Scientist: The target is a tetratricopeptide repeat protein from Brachyspira, and the binder is a minibinder of 69 residues.

Target sequence: CNLGQYEEAIKDYNKTMELDHNESSDVYNNRGIAKYNLGQHEEAIKDYNKAIELNPNESAAYNNRGAAKKKLGQYEDALKDCKNALELCPNDKLFKENIKNIQNQYGLR

Starting binder: SSEEEERIRKKAEMWVEVLFALFEQVKEAGGGSKDDLADLIGRIGAKHLTSDEFSVFLALVLQRLREMQ

Modelled complex:
Amino acid sequence: CNLGQYEEAIKDYNKTMELDHNESSDVYNNRGIAKYNLGQHEEAIKDYNKAIELNPNESAAYNNRGAAKKKLGQYEDALKDCKNALELCPNDKLFKENIKNIQNQYGLR
Amino acid sequence: SSEEEERIRKKAEMWVEVLFALFEQVKEAGGGSKDDLADLIGRIGAKHLTSDEFSVFLALVLQRLREMQ
């Protein structure tokens, strides 16, 4: 049973790749998240840039790009990205917390 | 609920096995960089997983990678 699900999932993945050659904003955002967690912060930013180009209203991509910029020591640019994310989703508690943490920890407004 | 959390974990665990099986195919074809791995992760997440499932999936992938060191 588990082996059959495993083989079916591989077939579904391969079929999806054959049918859909166009990249979506979500693919780039998720790939950026993977790169970020693998330590590739500059490459993650490039993927987040592409995600934002494809969907400028994707608030998560701005927040994620901010996190990558923070890892690179680009604190003012990180704060700007997190503020853009909050502007798109004003009630998001995570975005508010991220802005507050950057402001407090690095003495920024 | 614990039932929904278990469903999410089981689905994420299955996709972790699929990821590494696909990554082995990529390595056999001459690839296998971190970029190749990130690409597979991103595509799986966007095409097959919800946001909650992706979060659990990625945590499991990272755990597996730490164990391989």
């Amino acid at each position: 049973c588990n082996l059959g699900q495993y083989e079916e999932a591989i077939k579904d993945y391969n079929k999806t790749m054959e049918l859909d050659h166009n990249e979506s904003s979500d693919v780039y955002n998720n790939r950026g998240i993977a790169k970020y967690n693998l330590g590739q912060h500059e490459e993650a930013i490039k993927d987040y840039n592409k995600a934002i180009e494809l969907n400028p209203n994707e608030s998560a991509a701005y927040n994620n790009r901010g996190a990558a910029k923070k890892k690179l020591g680009q604190y003012e640019d990180a704060l700007k990205d997190c503020k853009n994310a909050l502007e798109l989703c004003p009630n998001d508690k995570l975005f508010k917390e991220n802005i507050k943490n950057i402001q407090n920890q690095y003495g920024l407004r | 609920s614990s039932e929904e959390e278990e469903r999410i974990r089981k689905k994420a665990e299955m996709w972790v096995e699929v990821l590494f099986a696909l990554f082995e195919q990529v390595k056999e074809a001459g690839g296998g960089s971190k970029d190749d791995l990130a690409d597979l992760i991103g595509r799986i997440g966007a095409k097959h997983l919800t946001s909650d499932e992706f979060s659990v999936f990625l945590a499991l992938v990272l755990q597996r990678l730490r164990e391989m060191q």

Where is the site?

Colleague: On a mostly helical surface. Binder helix 1 lies against target Y6, A9 and Y13, helix 2 forms salt bridges to target D20, E23 and R31, and helix 3 covers target N30, I33 and N37. All structures and changes in binding here are computed predictions, not measurements.

Scientist: How does M14W/A21E/K34L fare?

Colleague: It scores above the start and becomes the baseline. In helix 1, M14 touches only target A9, whereas the broader tryptophan also reaches Q5 and Y6. Binder E21 settles against target I10, while binder W15 loses target A9 and position 34 loosens from target Q40. The wider packing may help, but no replacement can take sole credit.

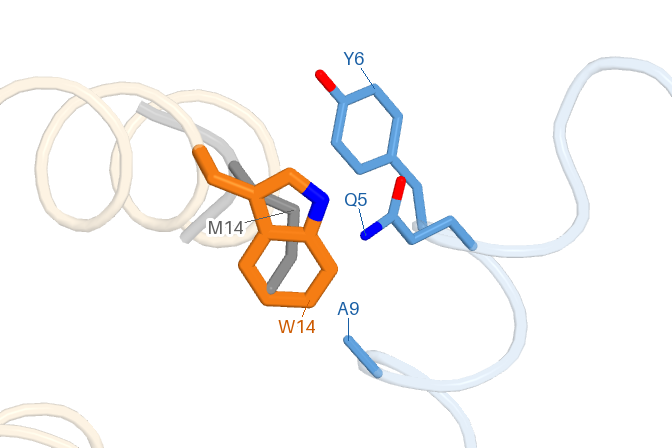
M14W beside target Q5, Y6 and A9, with the old side chain gray, the new one orange and target residues blue. Here and below, any dashes link polar atoms that lie close in one sampled model; the text goes by what most predictions agree on, which may be fewer bonds.

Scientist: What about E17K/E21K/L58I?

Colleague: Predicted affinity falls sharply. Binder K17 still meets target Y6, but K21 only grazes target I10. In helix 3, I58 keeps target N37 and adds A34. The two charge reversals may be costly, though the contacts leave the size of the drop unexplained.

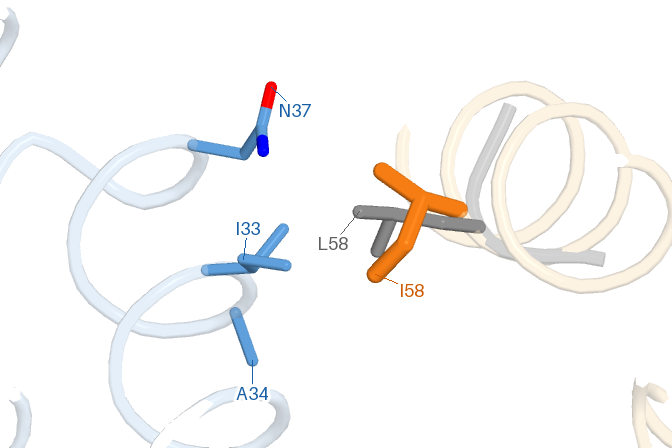
L58I with target I33, A34 and N37.

Scientist: And A38F by itself?

Colleague: It scores far below the baseline. This helix 2 alanine sits against target K35, and phenylalanine also reaches A34, L38 and Q40. Yet binder D39 stops packing against target R31. I infer that the ring is too bulky for the helix to sit as before, despite touching more residues.

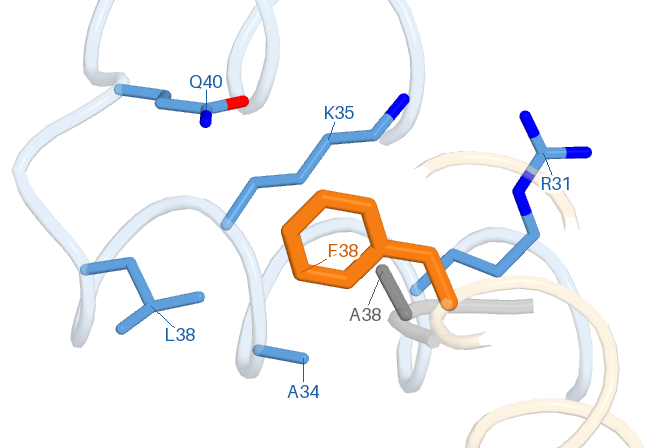
A38F among target R31, A34, K35, L38 and Q40.

Scientist: What does W14Y/Q25K/A46V do?

Colleague: Predicted affinity rises, making this the baseline. In helix 2, valine keeps alanine's contacts with target D26 and V27 and adds E23, perhaps filling spare room. Binder Y14 holds target Q5 and Y6 but loses A9, and binder K25 has no lasting partner. Binder D35 also gains salt bridges to target R31 and K35, though near the like-charged D47, so several explanations are possible.

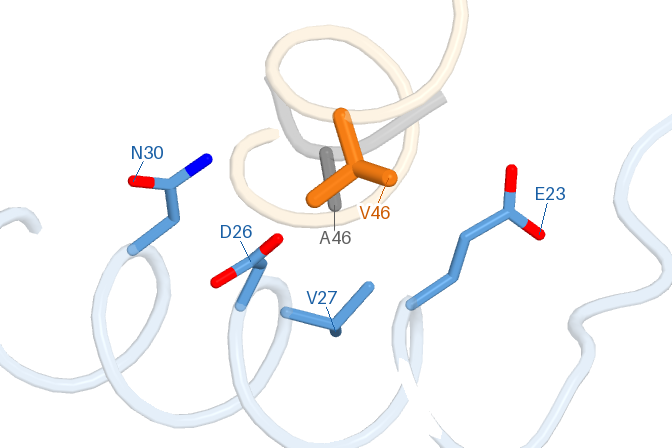
A46V with target E23, D26, V27 and N30.

Scientist: How does A38D compare?

Colleague: It scores far below the baseline, and the binder cannot be placed reliably. A carboxylate in alanine's snug spot against target K35 would probably have to shed water at a cost. Together with the phenylalanine result, this suggests a need for something small and uncharged.

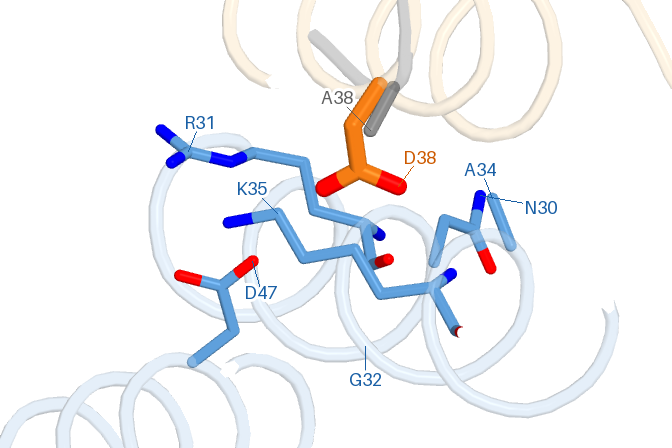
A38D laid onto the earlier design's pose, near target R31, A34, K35 and D47.

Scientist: What happens with Y14E/D39S/K47P?

Colleague: Predicted affinity drops steeply, with no dependable structure to inspect. The candidate removes the ring lying on target Q5 and Y6, the acid paired with target R31, and a lysine that now bonds to target E23 and the E18 backbone. Proline may also distort helix 2.

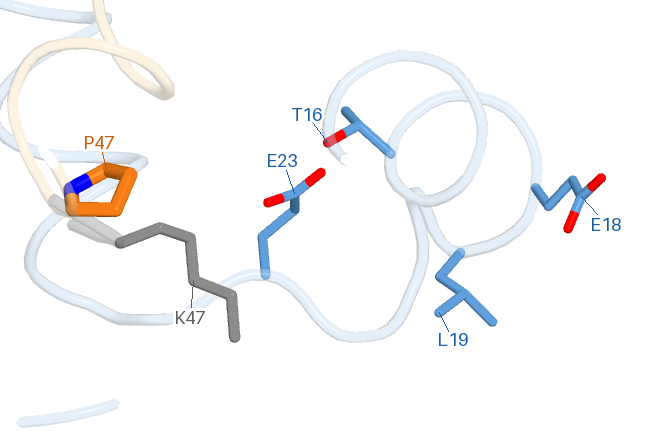
K47P with target T16, E18, L19 and E23.

Scientist: And E17F/D35Y/R43M?

Colleague: It is expected to reduce affinity greatly, and its placement is uncertain. In the baseline, binder E17 touches target Y6, binder D35 pairs with target R31 and K35, and binder R43 hydrogen-bonds to the target M17 backbone. Tyrosine and methionine cannot reproduce those polar links, which may explain the loss.

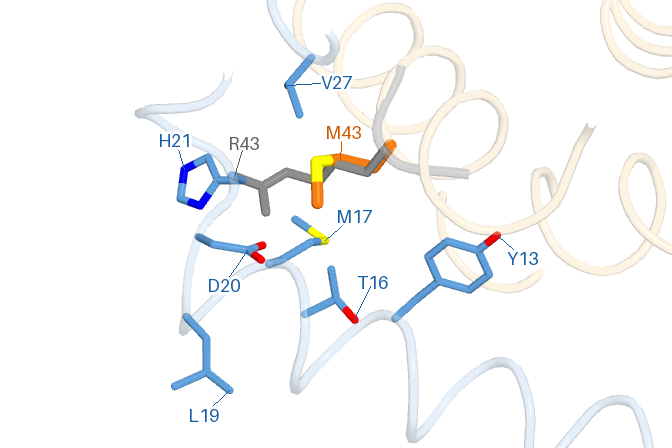
R43M near target Y13, M17, L19 and V27.

Scientist: What is the prediction for F54P?

Colleague: It scores far below the baseline and yields no trustworthy complex. The phenylalanine in helix 3 rests on target N30. Proline removes that ring and lacks the backbone hydrogen a helix uses, so either packing or folding could suffer.

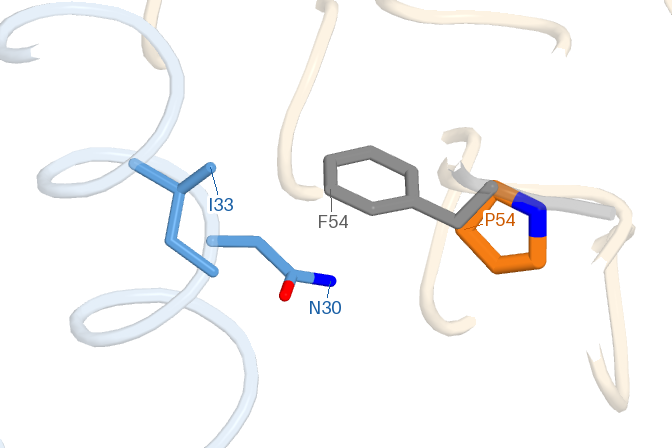
F54P with target N30 and I33.

Scientist: And for L22Q?

Colleague: It is expected to enhance affinity, and becomes the baseline. Leucine in helix 1 lies against target I10 and Y13, while glutamine only brushes Y13. Meanwhile binder L34 gains packing against target K35 and E43. Loosening helix 1 may let helix 2 settle better, though the local contacts alone do not explain the gain.

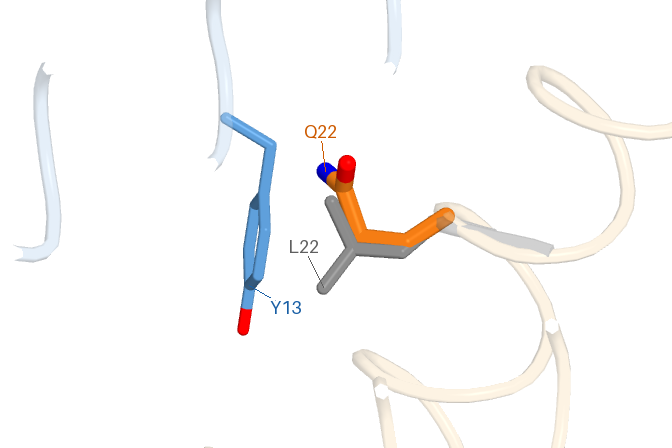
L22Q beside target Y13, with the old binder laid onto the new pose.

Scientist: Where does G31F/D39E/L62Q land?

Colleague: It scores far below the baseline. Binder F31, in a loop, picks up target Y6, and binder E39 preserves the bridge to target R31. In helix 3, Q62 trades leucine's packing on target N37 and L38 for a hydrogen bond to the N37 backbone. Lost nonpolar contact is one plausible cause.

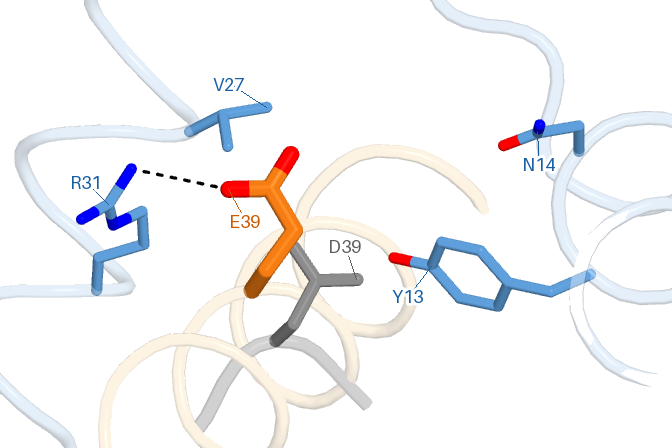
D39E with target Y13, N14, V27 and R31.

Scientist: What about D35M/I41L/R43L?

Colleague: Predicted affinity falls a long way, and no reliable arrangement emerges. All three lie in helix 2. Methionine cannot form the bridges to target R31 and K35, while the leucines reshape side chains that meet target A34, M17 and V27. Their effects cannot be separated.

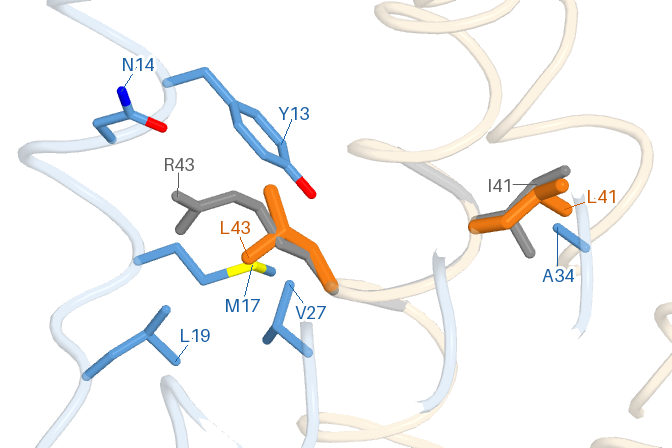
R43L and I41L laid onto the earlier design's pose, near target M17, V27 and A34.

Scientist: How does D35E/D36Q/G45S do?

Colleague: It scores about level with the baseline, which stays. Binder E35 keeps both bridges to target R31 and K35, suggesting that either acid can serve. Binder Q36 stays free of the target, and S45 adds a hydrogen bond to target N30, perhaps offset by lost packing at binder L34 and A38.

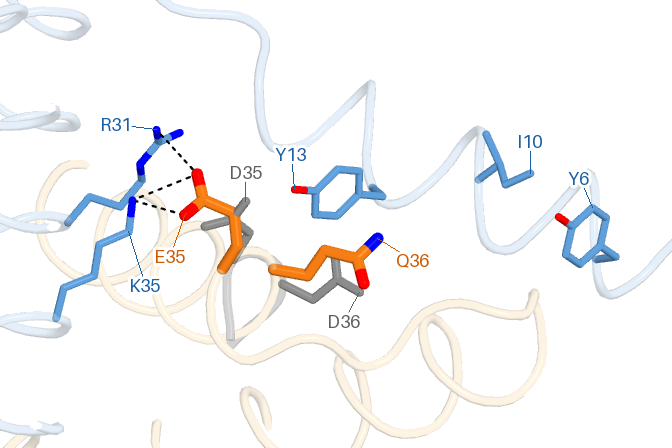
D35E and D36Q with target Y6, I10, Y13, R31 and K35.

Scientist: And L58N?

Colleague: Predicted affinity falls. This helix 3 leucine covers target I33, A34 and N37, which asparagine hardly reaches. A shorter, polar side chain seems a poor match for that largely nonpolar patch.

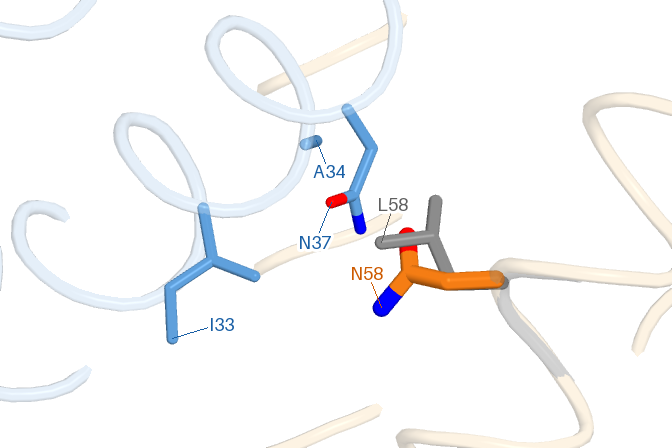
L58N with target I33, A34 and N37, the old binder laid onto the new pose.

Scientist: What comes of V46Y?

Colleague: It scores far below the baseline. Tyrosine meets target E23, D26 and V27 just as valine does, but the binder shifts. Its L34 loses target K35 and E43, and its D35 loses the bridge to target R31. The site apparently accommodates valine, whereas a large ring displaces the helix.

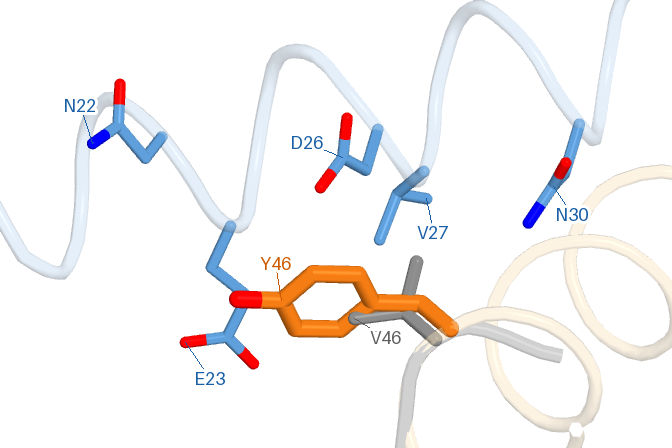
V46Y with target N22, E23, D26, V27 and N30.

Scientist: How about A29F/D35Q/F54M?

Colleague: This candidate is expected to reduce affinity severely, and its position on the target is unresolved. Binder A29 has no stable contact to lose. However, glutamine removes the charge facing target R31 and K35, and methionine replaces the ring on target N30 and I33. Either could matter.

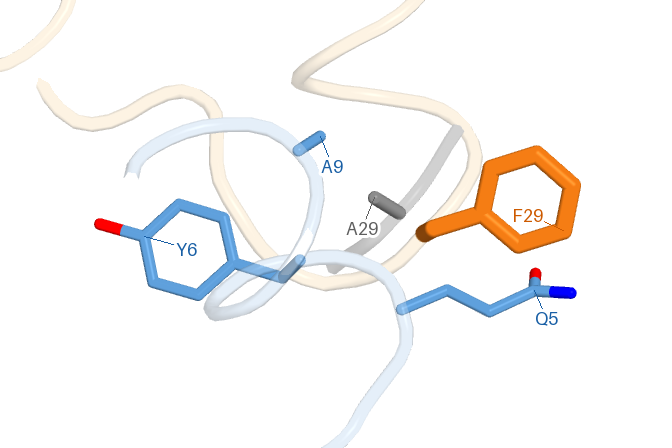
A29F laid onto the earlier design's pose, near target Q5, Y6 and A9.

Scientist: What does D36S change?

Colleague: Predicted affinity is essentially unchanged, and the baseline keeps D36. Neither side chain engages the target steadily from this helix 2 position, which probably explains the tolerance.

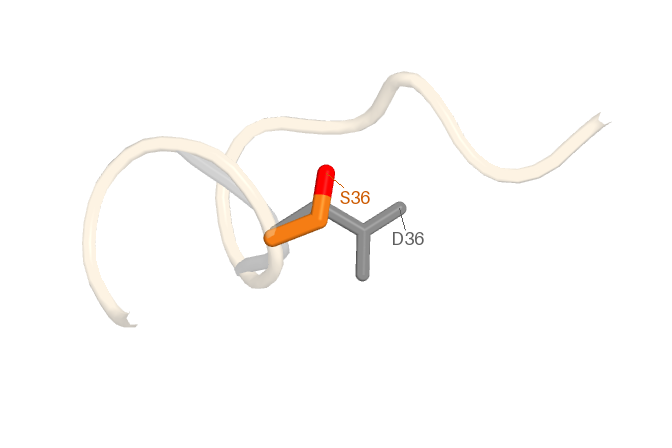
D36S with the old binder laid onto the new pose and no target residue close enough to draw.

Scientist: And A29H/G42F/L62Q?

Colleague: It scores far below the baseline, without a credible docked structure. Binder G42 hydrogen-bonds through its backbone to target N30, a close approach that phenylalanine would probably block. The leucine on target N37 and L38 is also gone, so the glycine replacement cannot take all the blame.

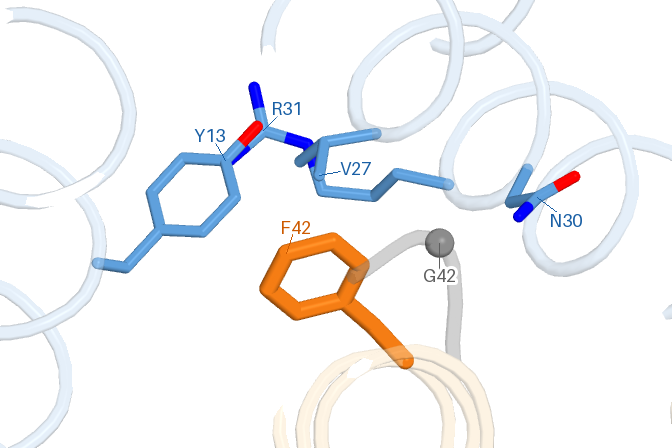
G42F with target Y13, V27, N30 and R31.

Scientist: How does L34Y fare?

Colleague: It scores below the baseline. Leucine, early in helix 2, contacts target K35, Q40 and E43, while tyrosine retains only Q40. The flat ring seems to fit among those long side chains less well than leucine does.

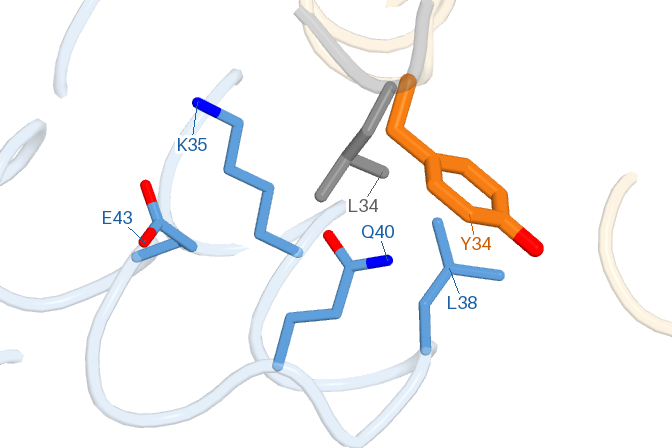
L34Y with target K35, L38, Q40 and E43.

Scientist: What about D39G/R43H/L65V?

Colleague: Predicted affinity falls heavily. Glycine gives up the salt bridge to target R31, and histidine meets target Y13 in place of M17 and V27. Binder position 65 only skims target L38 either way. The binder moves and its L34 loses packing, plausibly because helix 2 is less well anchored.

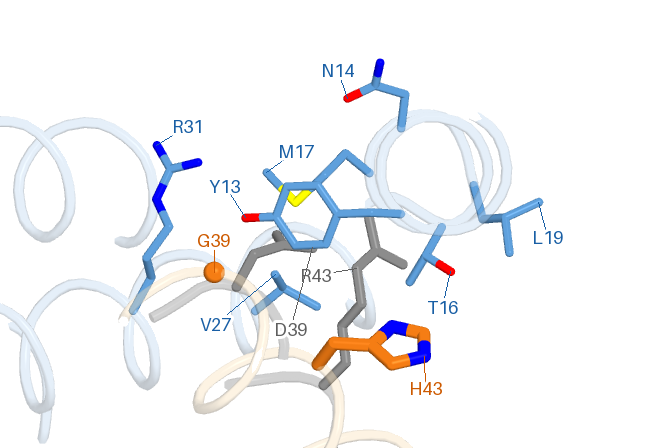
R43H and D39G near target Y13, M17, V27 and R31.

Scientist: Which design is best overall?

Colleague: The baseline reached with L22Q, which scores far above the start and carries M14Y/A21E/L22Q/Q25K/K34L/A46V.

Final sequence: SSEEEERIRKKAEYWVEVLFEQFEKVKEAGGGSLDDLADLIGRIGVKHLTSDEFSVFLALVLQRLREMQ

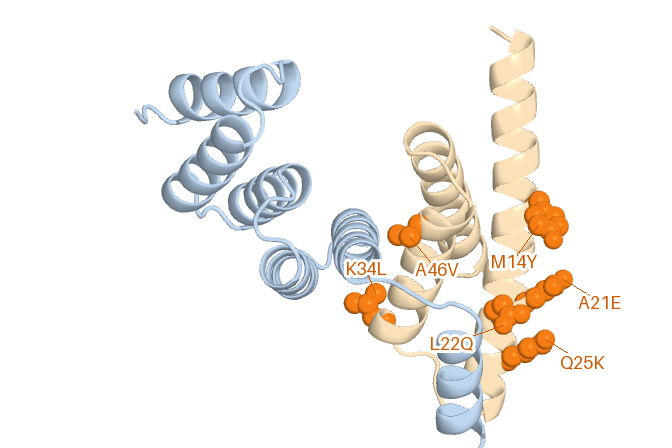
The final complex, with the target pale blue, the binder pale orange and side chains that differ from the start as orange spheres.

Scientist: So what does this target want from a binder?

Colleague: The predictions favor an interface carried by helices 2 and 3. On helix 2, that means acids at 35 and 39 facing target R31, with 35 also reaching target K35. They favor leucine at 34, a small uncharged residue at 38 and valine at 46. The best design also keeps I41, G42, R43 and K47, although the evidence for these, as for the acids, comes from combined replacements.

On helix 3, they favor nonpolar F54, L58 and L62 over the target surface from N30 to L38. Helix 1 appears less central, and glutamine is preferred to leucine at 22. They disfavor aromatic rings at 34, 38 and 46, an acid at 38, asparagine at 58, proline in the contacting helices, and combinations that strip the charge from 35 or 39.